# A nanobody against ketohydroxyglutarate aldolase

The target is ketohydroxyglutarate aldolase from Streptomyces, possibly a single domain of it. The site spans several strands and their adjoining loops, where hydrophobic side chains lie among many acidic ones.

Target sequence: MNSASSDSRDAGSEVRKVRVIVALDPDRFDAAVAAARNAGLTVESEMREIGTVVGTVPENALAALAAADGVEEVEQERTYRLPDPGSPMQ

Starting nanobody: QVQLQESGGGLVQAGGSLRLSCTTSGFADGISFMSWFRQAPGEEREFVGRINARDGSTRYADSVKGRFTISRDNAKNTFYLQMNSLKTEDTAVYYCAAPSAGTLNPYWGQGTQVTVSS

Computed backbone of the complex, before any changes:
């Protein structure tokens, strides 16, 4: 018996999205990308040649992404780049 | 500017060892992953291995597992590919590569030739 879905609304907070660099199983790239998407990854670029994708994921889905079939490593993008050039003046 | 530069290639006898270096520059806070690839004449580029730069975990292609080891120096700007028990089949140009967060293309080095003679 499936219970009615519980609607858990956090007051005023949107889910934070984080940018990630994801290393995939190079032998199963397409299937691994699909599994990563199903786990909540929005893919921004695919570097198929090196078995890597860059994208964003809700912070609360990081664990599910890391456990997805064919996903080998997930690294949050650290501060190795300057702010986005499209950002307003700072 | 972001650059990767391989070095350490050369001629070595079968059964011997060789250590390749990949020197990185222009990465403000470092690199997430570093991968090694190789390409023999007339062949497609082949994955050799990858290291997670944060925790040191590695993955290798079956063809090199147990013979090749990827590591990073203490200064965190150079990655190594230690190649032991070399075979003539390992003859190739070896490349290091790292992901690019802002583009569709990874960063690649220029390649270094490894030639294994019998």
């Amino acid at each position: 018996m499936n219970s009615a879905s519980s609607d858990s609304r956090d007051a005023g907070s949107e889910v934070r999205k984080v940018r990630v660099i994801v290393a995939l199983d190079p032998d199963r790239f397409d299937a691994a990308v699909a599994a990563a998407r199903n786990a909540g990854l929005t893919v921004e670029s695919e570097m198929r040649e090196i078995g890597t994708v860059v994208g964003t994921v809700p912070e609360n889905a990081l664990a599910a992404l890391a456990a997805a079939d064919g996903v080998e490593e997930v690294e949050q993008e650290r501060t190795y780049r300057l702010p986005d050039p499209g950002s307003p003046m700072q | 500017q972001v650059q990767l530069q391989e070095s350490g290639g050369g001629l070595v006898q079968a059964g011997g060892s060789l250590r390749l270096s990949c020197t990185t520059s222009g990465f403000a806070d470092g690199i997430s992953f570093m991968s090694w690839f190789r390409q023999a004449p007339g062949e497609e580029r082949e994955f050799v291995g990858r290291i997670n730069a944060r925790d040191g975990s590695t993955r290798y292609a079956d063809s090199v597992k147990g013979r090749f080891t990827i590591s990073r120096d203490n200064a965190k700007n150079t990655f190594y590919l230690q190649m032991n028990s070399l075979k003539t089949e390992d003859t190739a140009v070896y490349y290091c590569a790292a992901p690019s967060a802002g583009t569709l293309n990874p960063y690649w080095g220029q390649g270094t030739q490894v030639t294994v003679s019998s």

All structures and outcomes here come from computational prediction, not measurement. Numbering runs sequentially along each chain, without an antibody scheme. Each step makes substitutions in the running best binder, and only improvements carry forward.

## The three binding loops

Step 1 makes P99W and S100V in CDR3. Pro99 rests against target Ile21, Met47, Ile50 and Thr52, while Ser100 only grazes the surface. Predicted affinity for the variant falls sharply. No reliable pose emerges; tryptophan may be too bulky for this patch.

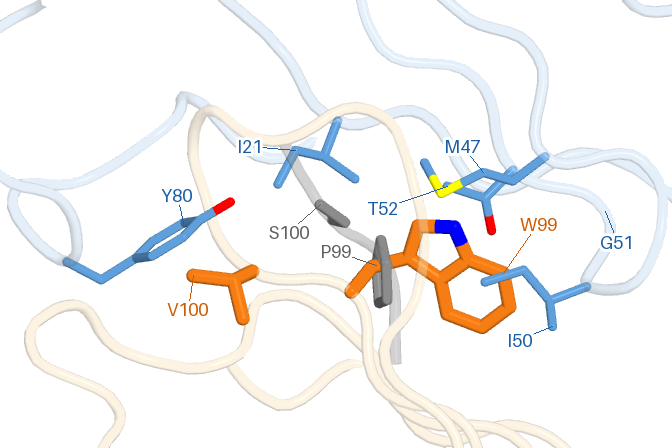
P99W and S100V, laid onto the earlier pose near target Ile21, Met47 and Ile50, with old side chains gray, new ones orange and target residues blue. In every panel, a dashed line is a polar contact in that particular model; the text counts only contacts that most of the models share.

Step 2 pairs F33V in CDR1 with N52H in CDR2. Phe33 covers target Ile21, Ala23, Glu73 and Glu75, and Asn52 hydrogen-bonds to both glutamates. Note that predicted binding goes down. Val33 makes no lasting contact, and His52 touches target Glu72 and Glu73 without those bonds. Either loss could be responsible.

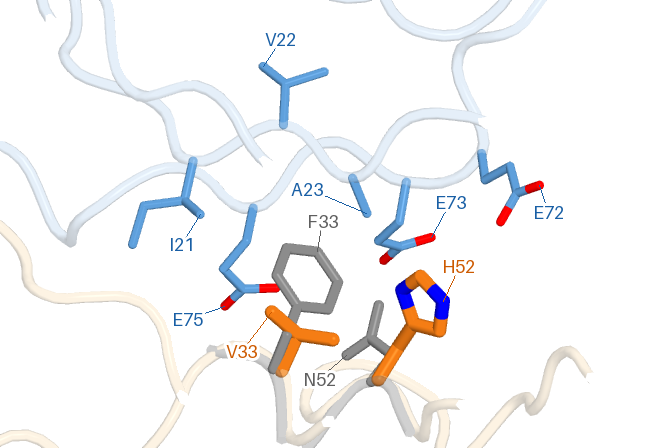
F33V and N52H near target Ile21, Ala23, Glu73 and Glu75.

Step 3 makes S57N in CDR2 and L104T in CDR3. Ser57 hydrogen-bonds to target Glu73, and Leu104 leans on target Ser45. Upon substitution, the complex is predicted to form more readily, so both carry forward. Asn57 keeps the bond and Thr104 meets target Glu46, a polar neighbor that may suit threonine.

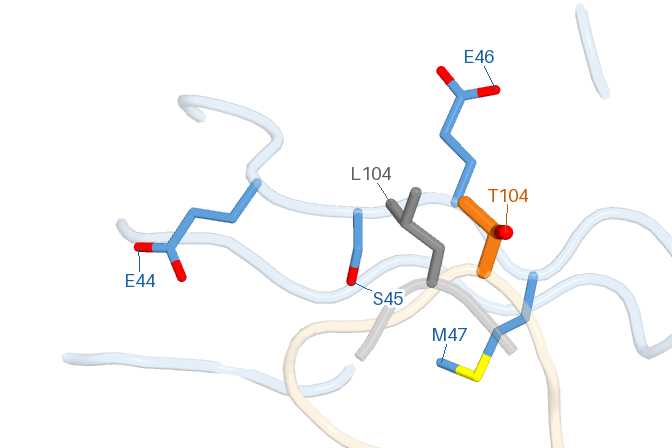
L104T beside target Ser45 and Glu46.

## CDR2 and the acidic surface

Step 4 introduces R50H and R54D. Arg50 touches target Ala23 and forms a salt bridge with target Glu72; Arg54 bridges to target Glu75. The result is a large predicted regression from the running best. The binder has no dependable placement, plausibly because it loses positive charge and gains an acid opposite glutamates.

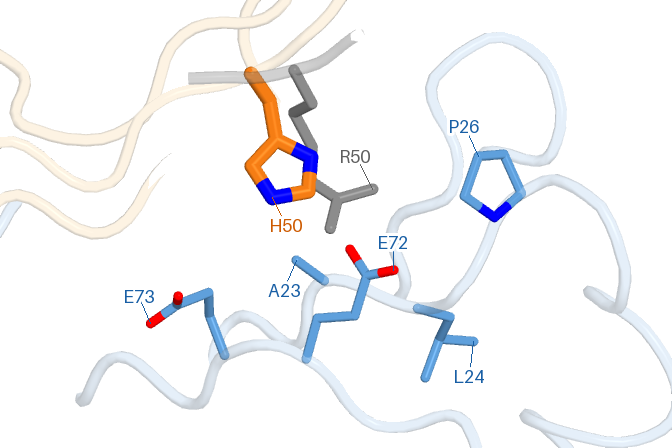
R50H near target Ala23 and Glu72.

Step 5 makes R50K and N52Q, altering the bridge to target Glu72 and the hydrogen bonds to target Glu73 and Glu75. Once they are introduced, the modelled interaction weakens greatly, leaving the pose uncertain. Both preserve chemical character, which suggests that length and geometry matter too.

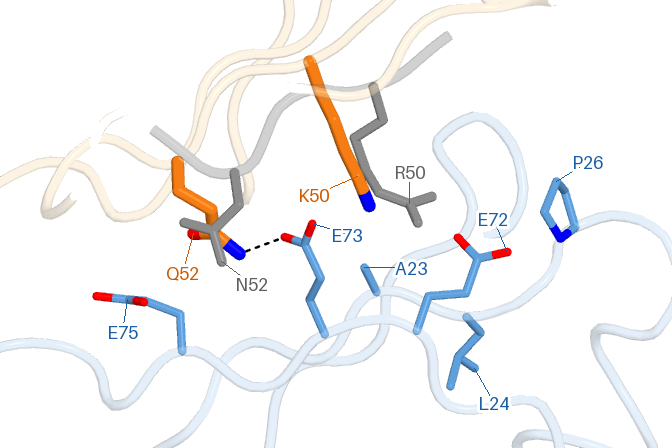
R50K and N52Q near target Glu72, Glu73 and Glu75.

Step 6 combines D29N in CDR1 with N57E. Asp29 brushes target Arg78, and Asn57 hydrogen-bonds to target Glu73. Think of the pair as roughly neutral for predicted binding. Asn29 stays peripheral, and Glu57 lies against target Glu73 despite their like charges, so position 57 seems tolerant.

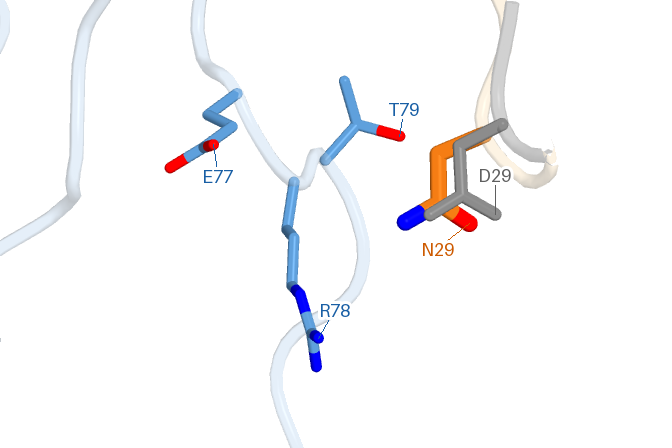
D29N near target Arg78 and Thr79.

Step 7 makes N57S and R59P. Asn57 bonds to target Glu73, while Arg59 forms salt bridges with target Asp25, Asp27 and Glu72. Predicted affinity drops steeply. Ser57 keeps its bond but Pro59 scarcely reaches the target, making the lost bridges the likely cause.

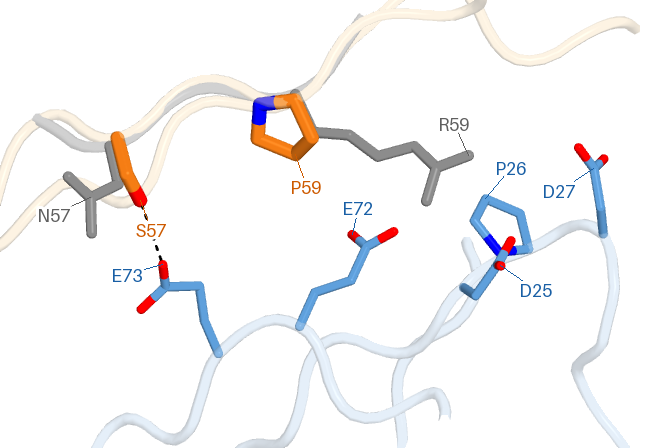
R59P and N57S near target Asp25, Asp27, Glu72 and Glu73.

## The rim of the interface

Step 8 makes S100G and T104N. Ser100 skims target Met47, and Thr104 rests on target Glu46. Here, predicted binding stays about level. Both new residues touch the target only lightly, suggesting that the threonine contact is dispensable.

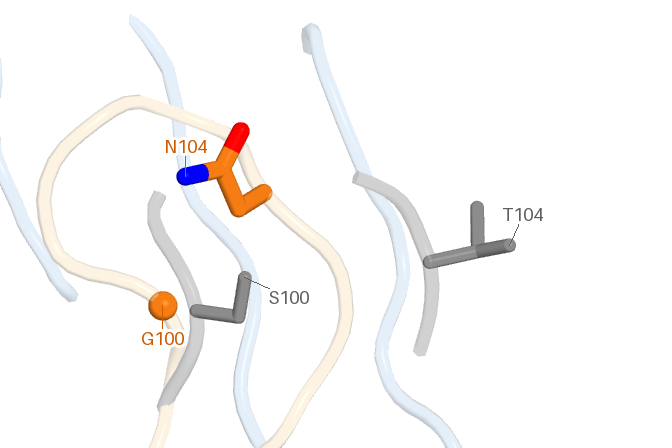
T104N and S100G, with the old binder laid onto the new pose and no target residue close enough to draw.

Step 9 introduces D29S and S32D in CDR1. Asp29 grazes target Arg78, and Ser32 grazes target Ile21 and Glu75. With these, the complex is expected to form more readily, and both are kept. Ser29 remains marginal, Asp32 settles against target Ile21, and binder Phe33 gains target Val22. Closer seating of CDR1 may outweigh a lost backbone bond from binder Thr103.

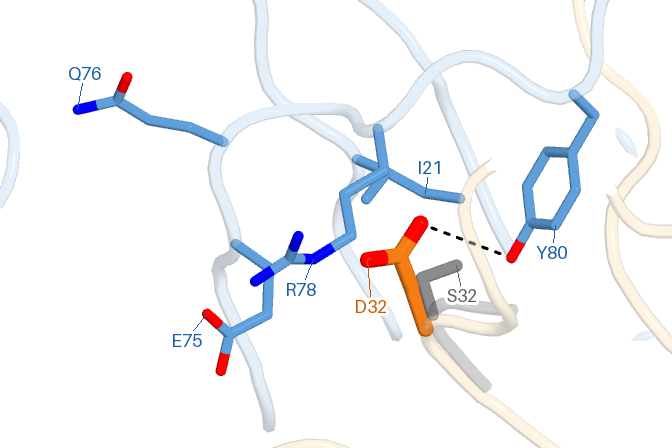
S32D near target Ile21 and Glu75.

Step 10 makes N57S and, in CDR3, G102S. Asn57 now only brushes target Glu73, and Gly102 has no stable partner. The prediction is a regression from the running best. Ser57 hydrogen-bonds to that glutamate and Ser102 stays unengaged, so the contacts do not explain the decline.

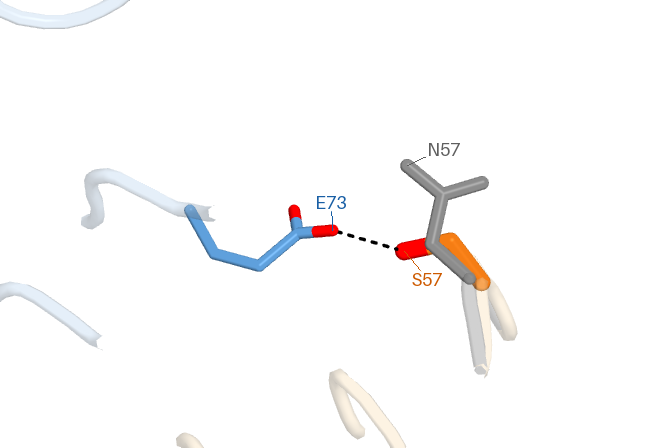
N57S beside target Glu73, with the old binder laid onto the new pose.

Step 11 makes N57H and S100E, at residues lightly touching target Glu73 and Met47, respectively. Once they are in place, the modelled interaction persists at about the same strength. His57 hydrogen-bonds to the glutamate, while Glu100 stays marginal. An added bond evidently need not bring a net gain.

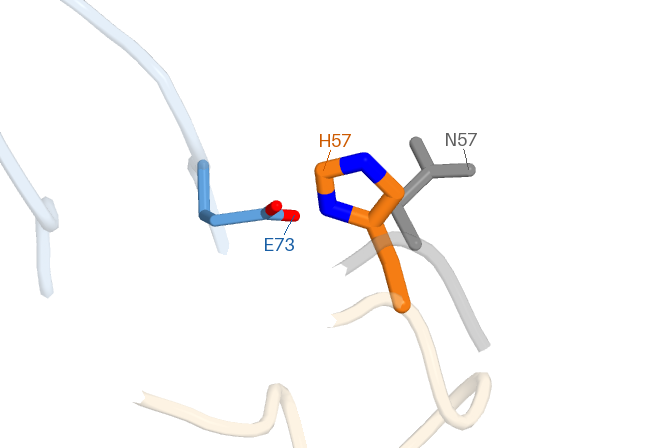
N57H beside target Glu73.

## CDR1 over the strands

Step 12 introduces G26N and F33S. Gly26 has no lasting contact, whereas Phe33 spans target Ile21, Val22, Ala23, Thr52, Glu73 and Glu75. Think of this as a major downgrade to predicted binding. No convincing pose remains, probably because serine cannot cover the surface that the ring buries.

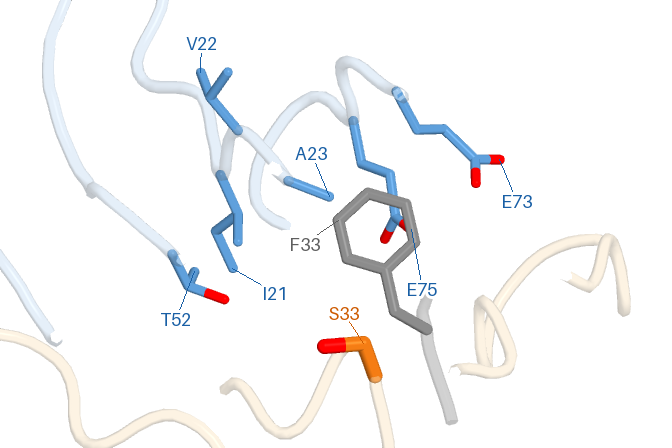
F33S over target Ile21, Val22 and Ala23.

Step 13 replaces the same unengaged glycine and broadly packed ring with G26Y and F33E. Predicted affinity goes far down, again without a trustworthy pose. Glutamate would put negative charge on a hydrophobic patch bordered by acids, although position 26 may contribute in both steps.

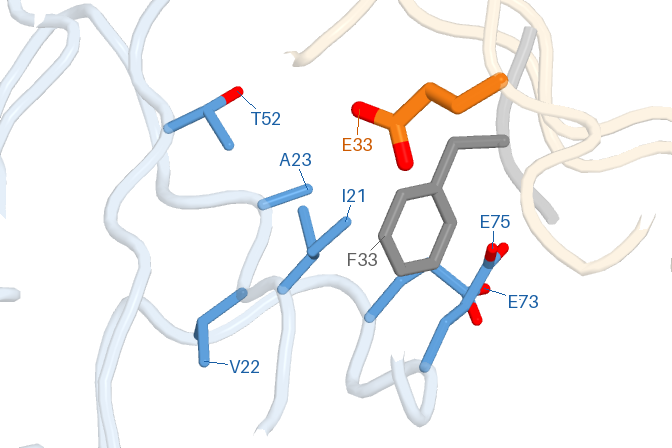
F33E near target Ile21, Glu73 and Glu75.

## CDR2 and its neighboring loops

Step 14 makes S29K and R59Y. Ser29 skims target Arg78 and Thr79; Arg59 bridges to target Asp25, Asp27 and Glu72. Note that computed binding declines. Lys29 gains a backbone hydrogen bond with target Arg78, and Tyr59 bonds to target Glu73 and the Glu72 backbone. These neutral bonds seem not to replace the salt bridges.

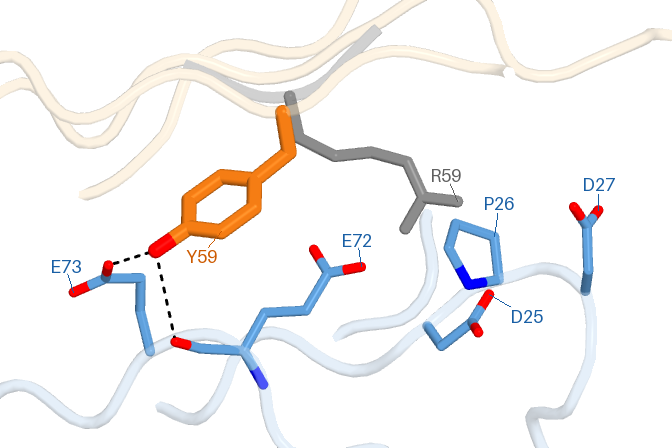
R59Y near target Asp25, Asp27, Glu72 and Glu73.

Step 15 pairs N52K with P99G. Asn52 bonds to target Glu73 and Glu75, and Pro99 occupies the patch around target Ile50. Upon substitution, the complex is predicted to form less readily. Lys52 forms salt bridges with both glutamates, but Gly99 hardly meets the patch. A looser CDR3 or the cost of fitting lysine may offset the attraction.

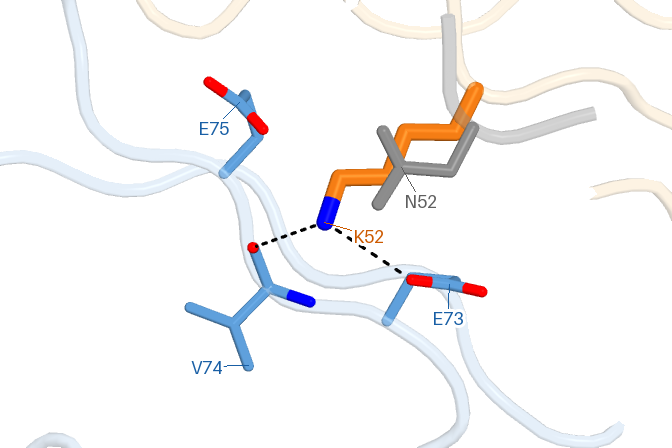
N52K beside target Glu73, Val74 and Glu75.

Step 16 makes R50H and R59L. Both arginines bridge to target Glu72, and Arg59 also reaches target Asp25 and Asp27. Against the running best, this is a severe predicted regression. The pose is unresolved, consistent with losing the positive charges that complement this acidic cluster.

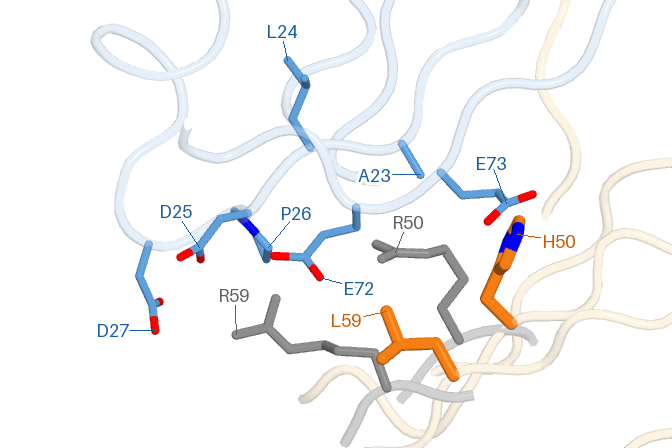
R50H and R59L near target Asp25, Asp27 and Glu72.

Step 17 combines N52H with A101F in CDR3. Asn52 bonds to target Glu73 and Glu75, and Ala101 grazes target Glu77. Once both are introduced, the modelled interaction weakens. Yet His52 keeps both bonds and Phe101 reaches target Ile21 and Val54. A disturbed CDR1 may be the reason: binder Phe33 loses target Val22, and binder Asp32 nears the like-charged target Glu75.

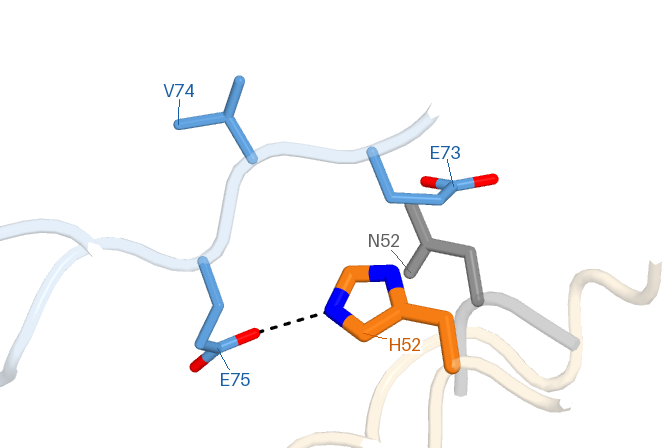
N52H beside target Glu73 and Glu75.

## CDR3 and the hydrophobic patch

Step 18 makes P99A and N105R. Pro99 lies against target Ile21, Met47, Ile50 and Thr52, while Asn105 brushes target Met47. Think of the pair as an upgrade to predicted binding; both carry forward. Each new residue touches only lightly, but binder Ala101 now rests on target Ile21 and Glu77, and binder Trp108 hydrogen-bonds to target Glu49. The loop may sit better, or added positive charge may suit the acidic target.

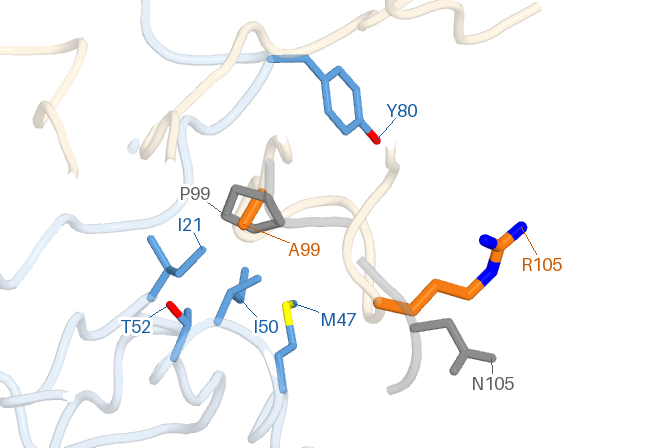
P99A and N105R near target Ile21, Met47 and Ile50.

Step 19 makes D32S and A97G. Asp32 rests on target Ile21, and Ala97 just reaches target Ile50. Predicted affinity falls markedly. Ser32 keeps its contact and Gly97 has none that lasts, while binder Phe33, Asn52 and Arg54 each lose part of their hold. Glycine may loosen the base of CDR3, though the two substitutions cannot be separated.

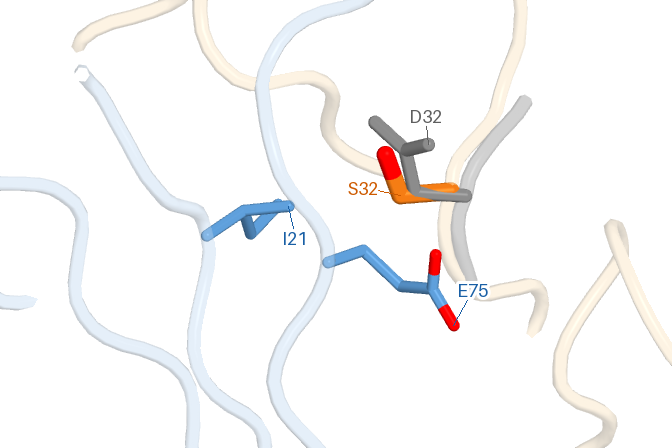
D32S near target Ile21 and Glu75.

## The whole interface

The overall best comes from step 18. It carries D29S, S32D, S57N, P99A, L104T and N105R, and is predicted to bind far better than the start, with a confidently modelled interface.

Final nanobody: QVQLQESGGGLVQAGGSLRLSCTTSGFASGIDFMSWFRQAPGEEREFVGRINARDGNTRYADSVKGRFTISRDNAKNTFYLQMNSLKTEDTAVYYCAAASAGTTRPYWGQGTQVTVSS

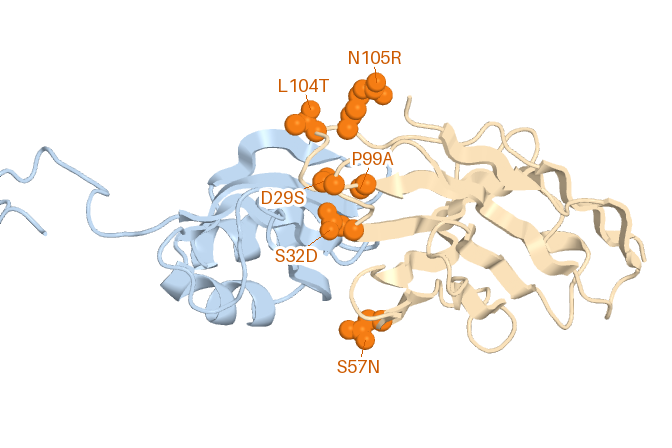
The final complex, with the target pale blue, the binder pale orange and side chains that differ from the start as orange spheres.

The predictions favor a binder with Phe33 over the target's Ile21 to Ala23 strand, arginines at 50, 54 and 59 facing the target's acids, and a compact Asn52 bonding to target Glu73 and Glu75. Binder Phe37, Pro106 and Trp108, never varied here, cover target Ile50. The favored combination also has Asp32 and a small Ala99 alongside Arg105, while binder positions 29, 57, 100 and 104 allow some variety.

Because substitutions come in pairs, individual preferences remain inferences. Within that limit, the predictions argue against shrinking or charging binder position 33, replacing the CDR2 arginines, enlarging Asn52, placing tryptophan at 99, or putting glycine at 97 or 99.